Designing an antibody against a deazaflavin-dependent nitroreductase

The target was a deazaflavin-dependent nitroreductase from Actinomycetes, or possibly one domain of it. The site combined the start of the chain, a strand leading into an alanine- and glycine-rich loop, and a largely helical stretch further along. The binder was an antibody Fv. All structures and effects here were computed, by comparing predicted interfaces, and none was measured.

Target sequence: MAYLRIDGKLIVIGSFAGADVNPAWVHNLRANPAAHVEIGTESFDVIARELPPAERDAAFPKITAAAPGFGDYQAKTTRVIPLFELQPTN

Starting design: VH: EVQLQQSGPELVKPGASVKISCKASGYTFTYSEMNWVKQSHGKSLEWIGDILTQNGKTSYNQKFKARATLTVDKSSSTAYMELRSLTSEDSAVYYCVKTDSGDDDVEIFEVWGTGTTVTVSS VL: DIVMTQSPASLAVSLGQRATISCRASKSLFALGYNFLHWYQQKPGQPPKLLIYLASKLASGVPVRFSGSGSGTDFTLNIHPVEEEDVATYYCQHTWRLPYTFGSGTKLEIK

Computed backbone of the complex, before any changes:
């Protein structure tokens, strides 16, 4: 899954290219935020927190600055592409 | 098995229009994007545009935007590309291409259609 | 627009040897943990077929003798060992941003 660190927080993007449906893992994280993830060469257990609207809207421009194609995806779809913070569990 | 069956070859005169069909089977048509690609002279590949099959929203390569129209018919799982004001430079093979939209975050050209040869001659 | 430069334009390789195909992008394609670069095979008279996506991921049903590597602006497709059925033209493509663009292709022949 696509990711970026923003202010020390690990953020993952719930895009499905430009589709109007969420990917299955978004539905899974909303139902049960405990997950095991692989990011880069690392894997770890997390608790996922979906970003509230104001926080999501503040974060998304940082994603499109890094990867403009995600702006294209958001422009195609009628859904707001959700963002999640992954919080490692110890 | 995912299949994209395109309409047959077209021989048309300059200034005419052509409308190519792409019938999809083997997957949920509305869960994907459909892309269109032009292949000139059996080599150069050019992206024409895409359409989100659920809502009909389109994006176009600026090169084609004035002359191309992408549409879908959800009831028949068929995508269409119309190209207007044809010139000899439009003689090419045209492909529809299904985007994978599984758990991937990004657009991937997963399955290509059978291709439609368009020949523009005077 | 992002320019995709492939080299060589053609190559001839003996059966069982390694073919190496290069693709260079005019802009870095790496962000958010991905390289937005894909490889396609087109056999004579057929539509293109996806081989490698996101620089290094093998598409379903593609033999492991195909591999992709590289990051940022420089990418490589390797075929080892080369088999008779690999006679084709190979294309790289980016999906970094619209418009998506393709390399000019590399034709592989058996010598």
């Amino acid at each position: 899954m696509a990711y970026l660190r923003i202010d020390g927080k690990l953020i993952v993007i719930g895009s499905f290219a430009g589709a109007d449906v969420n990917p299955a893992w978004v539905h899974n994280l909303r139902a049960n935020p405990a997950a095991h993830v692989e990011i880069g060469t690392e894997s770890f257990d997390v608790i996922a927190r979906e970003l509230p609207p104001a926080e999501r809207d503040a974060a998304f421009p940082k994603i499109t600055a890094a990867a403009p194609g995600f702006g294209d995806y958001q422009a195609k779809t009628t859904r707001v592409i959700p963002l999640f913070e992954l919080q490692p569990t110890n | 098995e995912v299949q994209l069956q395109q309409s047959g070859p077209e021989l048309v005169k300059p200034g005419a229009s052509v409308k190519i069909s792409c019938k999809a089977s083997g997957y949920t048509f509305t869960y994907s994007e459909m892309n269109w690609v032009k292949q000139s002279h059996g080599k150069s590949l050019e992206w024409i545009g895409d359409i989100l099959t659920q809502n009909g929203k389109t994006s176009y390569n600026q090169k084609f935007k004035a002359r191309a129209t992408l549409t879908v018919d959800k009831s028949s799982s068929t995508a269409y590309m119309e190209l207007r004001s044809l010139t000899s430079e439009d003689s090419a093979v045209y492909y529809c291409v299904k985007t994978d939209s599984g758990d991937d975050d990004v657009e991937i050209f997963e399955v290509w259609g059978t291709g439609t040869t368009v020949t523009v001659s005077s | 627009d992002i320019v995709m430069t492939q080299s060589p334009a053609s190559l001839a390789v003996s059966l069982g040897q390694r073919a190496t195909i290069s693709c260079r992008a005019s802009k870095s394609l790496f962000a958010l943990g991905y390289n937005f670069l894909h490889w396609y095979q087109q056999k004579p008279g057929q539509p293109p077929k996806l081989l490698i996506y996101l620089a290094s991921k093998l598409a379903s049903g593609v033999p492991v003798r195909f591999s992709g590597s590289g990051s940022g602006t420089d990418f490589t497709l390797n075929i080892h060992p080369v088999e008779e059925e690999d006679v084709a033209t190979y294309y790289c493509q980016h999906t970094w941003r619209l418009p998506y663009t393709f390399g000019s292709g590399t034709k592989l022949e058996i010598k």

Heavy- and light-chain residues carry the prefixes H: and L:, and target residues carry none. Numbering is sequential along each chain, without an antibody scheme.

At the start, CDR-H1 and CDR-H2 faced target residues G18 to D20 and K76, which formed salt bridges with H:E33, H:D50 and H:E107. CDR-H3 reached S15 to A17, F70 and Y73. The light chain covered M1 to L4 and A67 to D72. Each trial mutated the best design so far, called the reference, and was compared with it.

Trial 1 was L:A31→Y. According to the prediction, this variant bound the target far worse than the reference. The alanine, in CDR-L1, had rested against A67. With tyrosine the complex could not be placed reliably, so its contacts are unknown, but a phenol ring may have been too large for a spot that suited a methyl group.

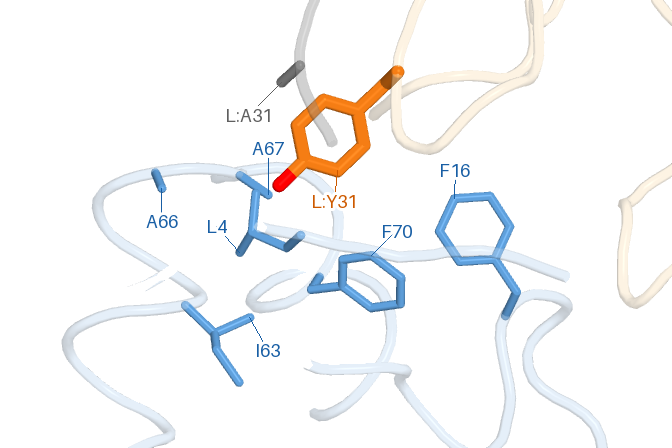
L:A31→Y near L4, A67 and F70, with the old side chain gray, the new one orange and target residues blue. Throughout, dashed lines are the polar contacts of just the one model drawn; the text counts only contacts that most of the models share.

In trial 2, with H:S101→T/L:L32→N/L:F36→L applied, binding was predicted to be reduced. H:S101 had touched F16, L:F36 had touched F70, and L:L32 had nestled among A2, Y3, L4, A67 and F70. No dependable binding geometry emerged. A polar amide in that nonpolar patch was a plausible cost, although the three effects could not be separated.

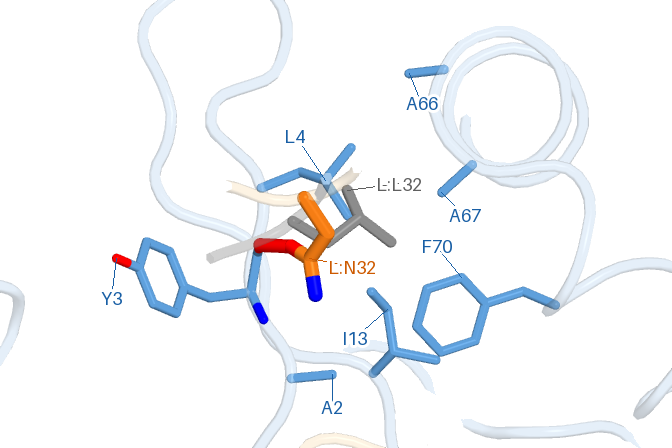
L:L32→N with A2, Y3, L4, A67 and F70.

Trial 3, H:Q54→S, seemed in the prediction to favor complex formation strongly relative to the reference. In CDR-H2, the glutamine had only grazed D20, whereas serine sat against it and formed a hydrogen bond. A short hydroxyl side chain can donate to a carboxylate with little loss of flexibility, which may explain the gain. H:S59 also gained a hydrogen bond to K76, and H:D105 a contact with P23. This variant became the reference.

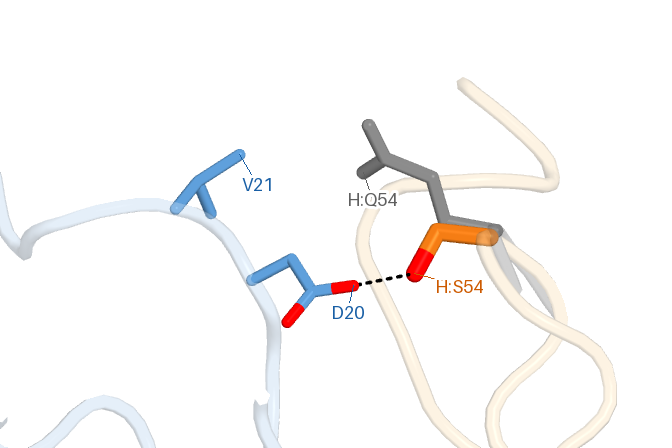
H:Q54→S beside D20 and V21.

The prediction for trial 4, H:S54→G/H:N55→L/L:Y100→M, placed it far below the reference. H:S54 and H:N55 had both hydrogen-bonded to D20, the asparagine also to the K76 backbone, while L:Y100 had brushed Y73. The new arrangement was too uncertain to read. Glycine and leucine lack side-chain donors, so D20 probably lost its partners, but no single mutation could be blamed.

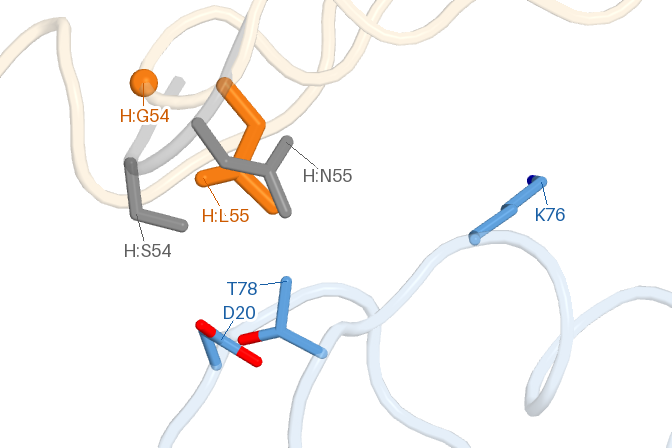
H:S54→G/H:N55→L with D20, K76 and T78.

Trial 5, H:S54→R, was predicted to bind worse than the reference. Arginine might seem a natural partner for D20, yet it lay against the aspartate without a hydrogen bond or salt bridge. H:S59 lost its bond to K76, although H:E107 regained a salt bridge there. Length and geometry apparently mattered more at position 54 than opposite charge.

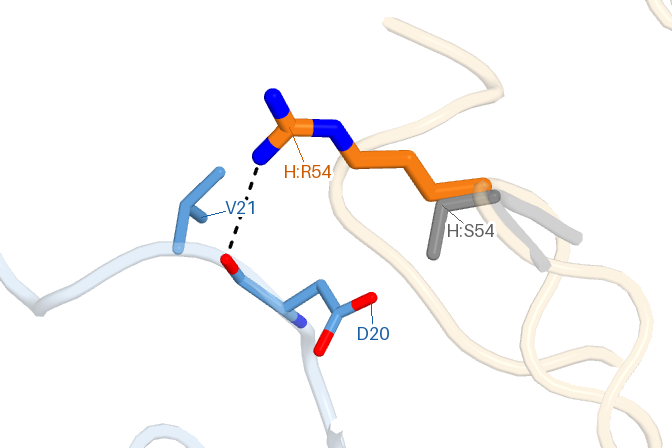
H:S54→R next to D20 and V21.

With L:W96→S applied in trial 6, binding was expected to be much reduced. This CDR-L3 tryptophan had covered A67 and P68 while its backbone bonded to that of G69. Serine kept the backbone bond but lost both side-chain contacts, and nearby L:L98 lost its hydrogen bond to D72. The broad indole ring likely supplied nonpolar surface that serine could not replace.

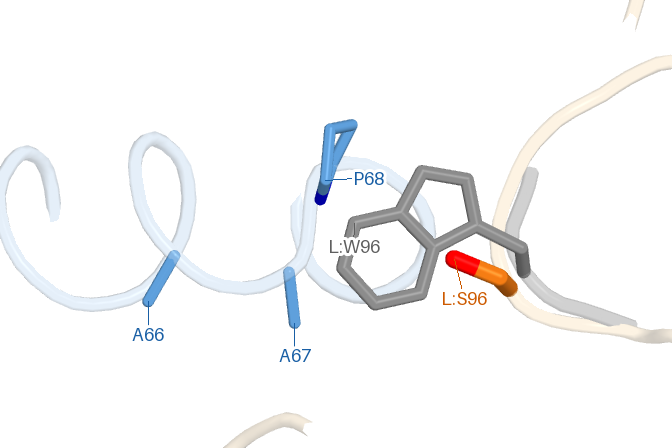
L:W96→S with A66, A67 and P68.

Relative to the reference, L:L32→V in trial 7 was predicted to favor complex formation. Valine retained the contacts with A2, Y3, A67 and F70 and the backbone bond to Y3. It no longer reached L4, and L:F36 eased away from F70, so the contacts alone did not explain the gain. Perhaps a compact, beta-branched residue better suited the backbone pairing. The valine was carried forward.

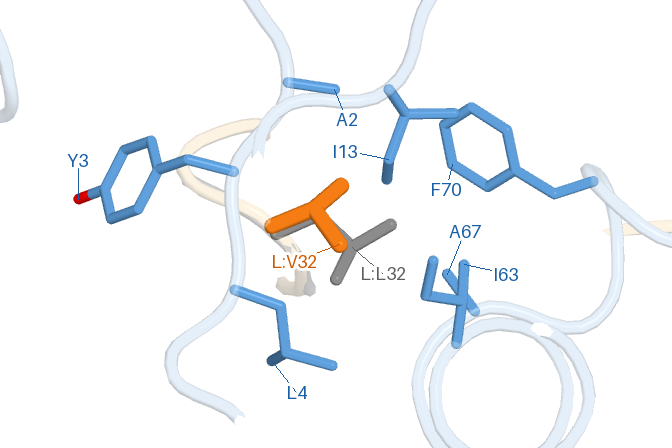
L:L32→V among A2, Y3, L4, A67 and F70.

Trial 8, H:S54→L, was computed to fall far below the reference. Leucine touched D20 but could not replace the serine's hydrogen bond, and H:L52, H:N55 and H:S59 all lost interactions with K76. Together with the glutamine and arginine results, this suggested that the position needed a small donor, and that a hydrophobic group against the carboxylate was especially costly.

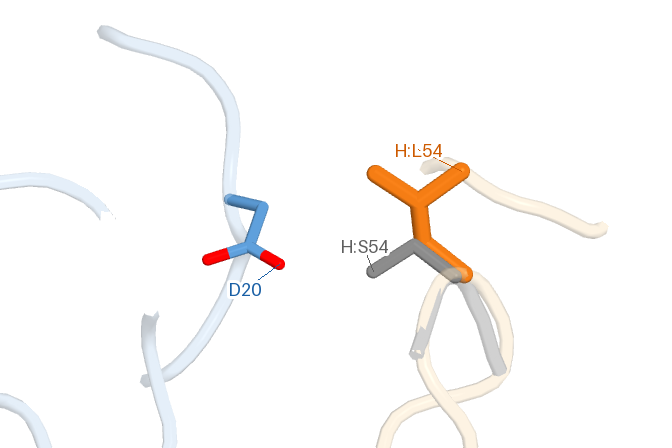
H:S54→L beside D20.

According to the prediction, the trial 9 variant, H:E33→I/H:E107→D/L:Y34→L, bound better than the reference. In CDR-H1, isoleucine leaned on G18, giving up the glutamate's bond to the G18 backbone and its salt bridge with K76. H:D107 kept the contact and backbone bond with Y73. L:L34 still touched A2 but lost the tyrosine's interactions with M1. Elsewhere, H:D105 gained a backbone bond to F16. Credit could not be assigned, but the H:E33 salt bridge was apparently dispensable in this combination. All three mutations were kept.

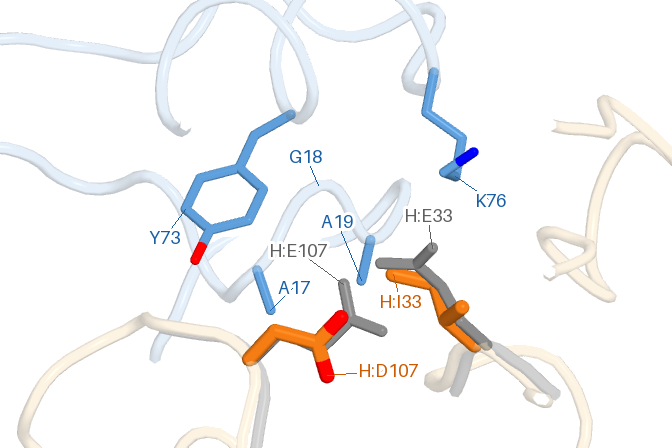
H:E33→I/H:E107→D with G18, Y73 and K76.

In trial 10, L:Y100→W was predicted to weaken binding greatly. The CDR-L3 tyrosine had only skimmed Y73, and tryptophan merely skimmed D72. The larger change was in CDR-H3, where H:D105 lost its backbone bonds to F16 and A17 and its contact with P23. The bigger ring may have displaced that loop, harming the interface indirectly.

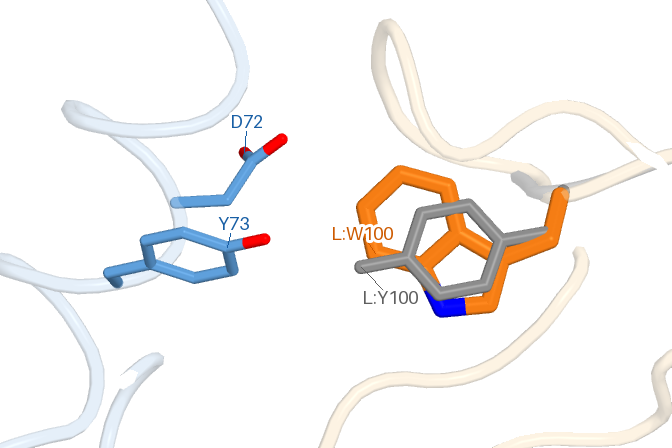
L:Y100→W near D72 and Y73.

Trial 11, H:I33→F/H:D105→F/L:G33→I, seemed, as modelled, to disfavor complex formation strongly. H:I33 had rested on G18, and L:G33 had been just within reach of Y3. H:D105 had bonded through its backbone to S15, F16 and A17, touched P23 and hydrogen-bonded to W25. The prediction settled on no trustworthy complex. Every mutation added bulk, so crowding was plausible, though its source was unresolved.

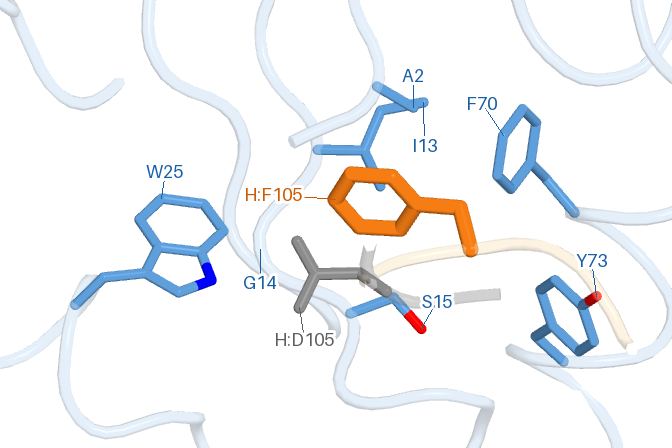
H:D105→F with I13, S15, W25 and F70.

The prediction placed trial 12, H:L52→F/H:S101→R/H:D105→Y, far below the reference. H:F52 kept the leucine's contact with K76 but exchanged A19 for Y73 and T77. H:R101 made only glancing contact with F16 and A17. H:Y105 still bonded to W25 and reached I13 and G14, but lost the backbone bonds to S15, F16 and A17. H:S54 also parted from D20. The larger side chains may jointly have pushed both heavy-chain loops out of register.

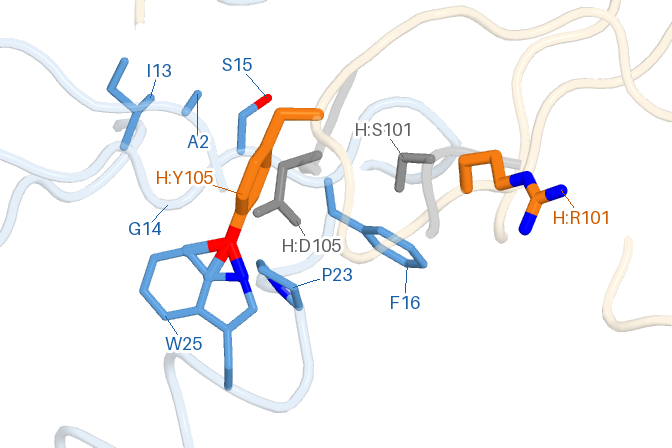
H:S101→R/H:D105→Y with I13, S15, F16, P23 and W25.

Trial 13, L:F36→H, was expected to bind worse than the reference. The phenylalanine had by now been only lightly touching F70. Histidine made no consistent target contact, and L:V32 lost its contact with A67. A nonpolar ring may have supported CDR-L1 beside this hydrophobic surface better than a smaller, polar one.

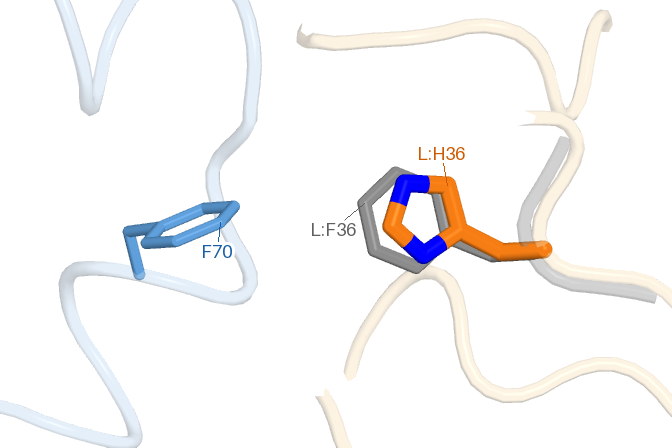
L:F36→H near F70.

With H:S101→P applied in trial 14, binding was predicted to be enhanced. Serine had touched F16 alone, while proline lay against both F16 and A17. Its compact nonpolar ring probably suited that surface and may also have stiffened CDR-H3. H:D105 no longer pressed against W25 but kept its hydrogen bond there. This variant became the reference.

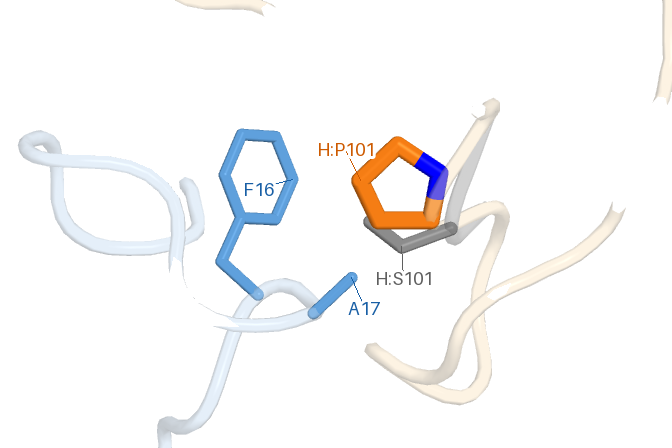
H:S101→P against F16 and A17.

Relative to that reference, H:D105→L/L:A31→M/L:L98→N in trial 15 was predicted to disfavor complex formation sharply. The mutations replaced the aspartate bonded to the S15 to A17 backbone and W25, the alanine against A67, and the leucine that touched and backbone-bonded to D72. No reliable structure was obtained. The added bulk at L:A31 recalled trial 1, but any of the three could have contributed.

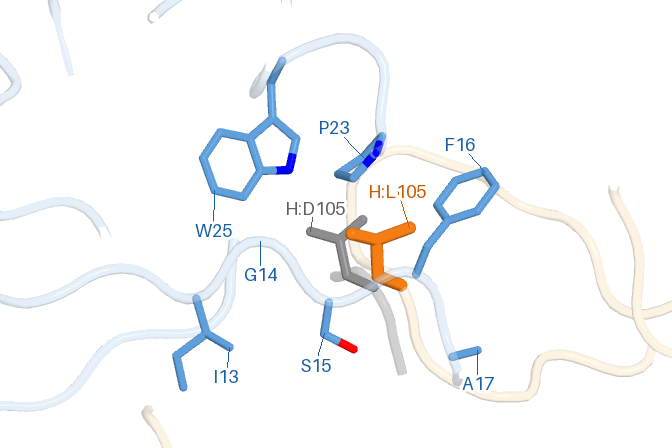
H:D105→L with S15, F16, A17, P23 and W25.

Trial 16, H:D105→I, was computed to lie far below the reference. Isoleucine touched A2, I13, S15, P23, W25 and F70, and kept the backbone bonds to S15 and A17. It lost the bonds to W25 and F16, however, and H:D104 lost its bond to the M1 backbone. This mutation isolated position 105, and wider hydrophobic contact apparently could not replace the aspartate's hydrogen-bond network. The earlier phenylalanine, tyrosine and leucine variants were consistent with that reading.

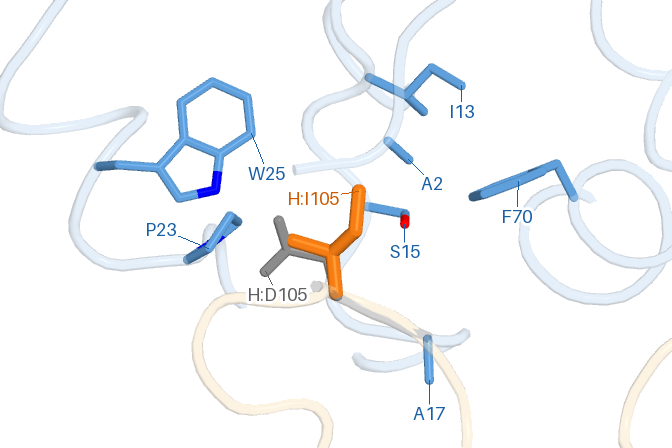
H:D105→I among A2, I13, S15, P23, W25 and F70.

According to the prediction, L:Y100→L in trial 17 bound worse than the reference. The tyrosine's faint contact with Y73 disappeared, and leucine found no lasting partner on the target. So small a change explained little. Since both a larger and a smaller residue fared worse, the tyrosine may have served mainly to support neighboring loops.

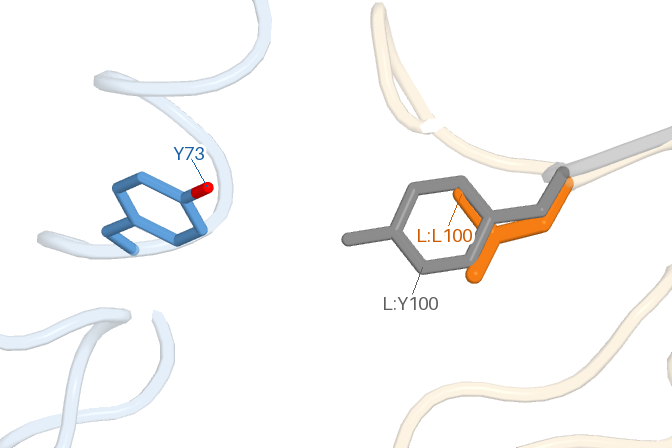
L:Y100→L near Y73.

In trial 18, with H:L52→R applied, binding was predicted to be weaker than for the reference. The CDR-H2 leucine had lain against A19 and K76. Arginine hydrogen-bonded to the backbones of G18 and K76 and reached T77, but left A19, and H:S59 lost its bond to K76. Placing a positive charge beside that lysine may have cost more than the new bonds returned.

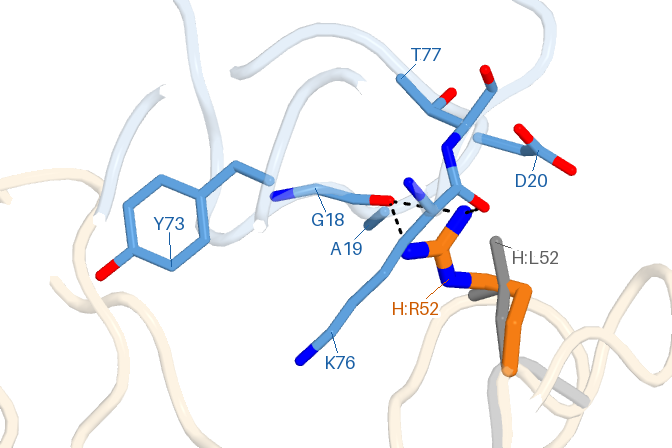
H:L52→R with G18, A19, K76 and T77.

The best design overall was therefore the variant from trial 14, carrying H:E33→I/H:Q54→S/H:S101→P/H:E107→D/L:L32→V/L:Y34→L. Its interface was modelled with confidence, and it was predicted to bind far better than the starting design.

Final design: VH: EVQLQQSGPELVKPGASVKISCKASGYTFTYSIMNWVKQSHGKSLEWIGDILTSNGKTSYNQKFKARATLTVDKSSSTAYMELRSLTSEDSAVYYCVKTDPGDDDVDIFEVWGTGTTVTVSS VL: DIVMTQSPASLAVSLGQRATISCRASKSLFAVGLNFLHWYQQKPGQPPKLLIYLASKLASGVPVRFSGSGSGTDFTLNIHPVEEEDVATYYCQHTWRLPYTFGSGTKLEIK

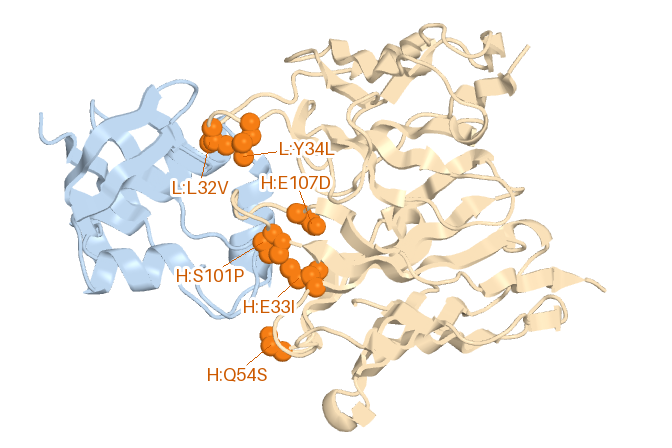
The whole final complex, with the target pale blue, the binder pale orange and side chains that differ from the start as orange spheres.

For this target, the predictions favored short polar side chains at two anchors. One was CDR-H2, where H:S54 and H:N55 hydrogen-bonded to D20, while H:D50, H:N55, H:K57 and H:S59 surrounded K76. The other was H:D105, bonded to W25 and to the backbone from S15 to A17.

Around these anchors, the predictions favored nonpolar residues of matched size: proline at H:101 against F16 and A17, leucine at H:52 between A19 and K76, alanine at L:31 against A67, valine at L:32 beside Y3 and F70, and tryptophan at L:96 over A67 and P68. L:F36 and L:Y100 were better retained despite their slight direct contact. H:I33, H:D107 and L:L34 were supported only as a group.

The predictions disfavored long or hydrophobic side chains at H:54, hydrophobic replacements for H:D105, arginine at H:52, added bulk at L:31 and a small polar residue at L:96. Extra contacts were generally no bargain when they cost the hydrogen bonds at either anchor.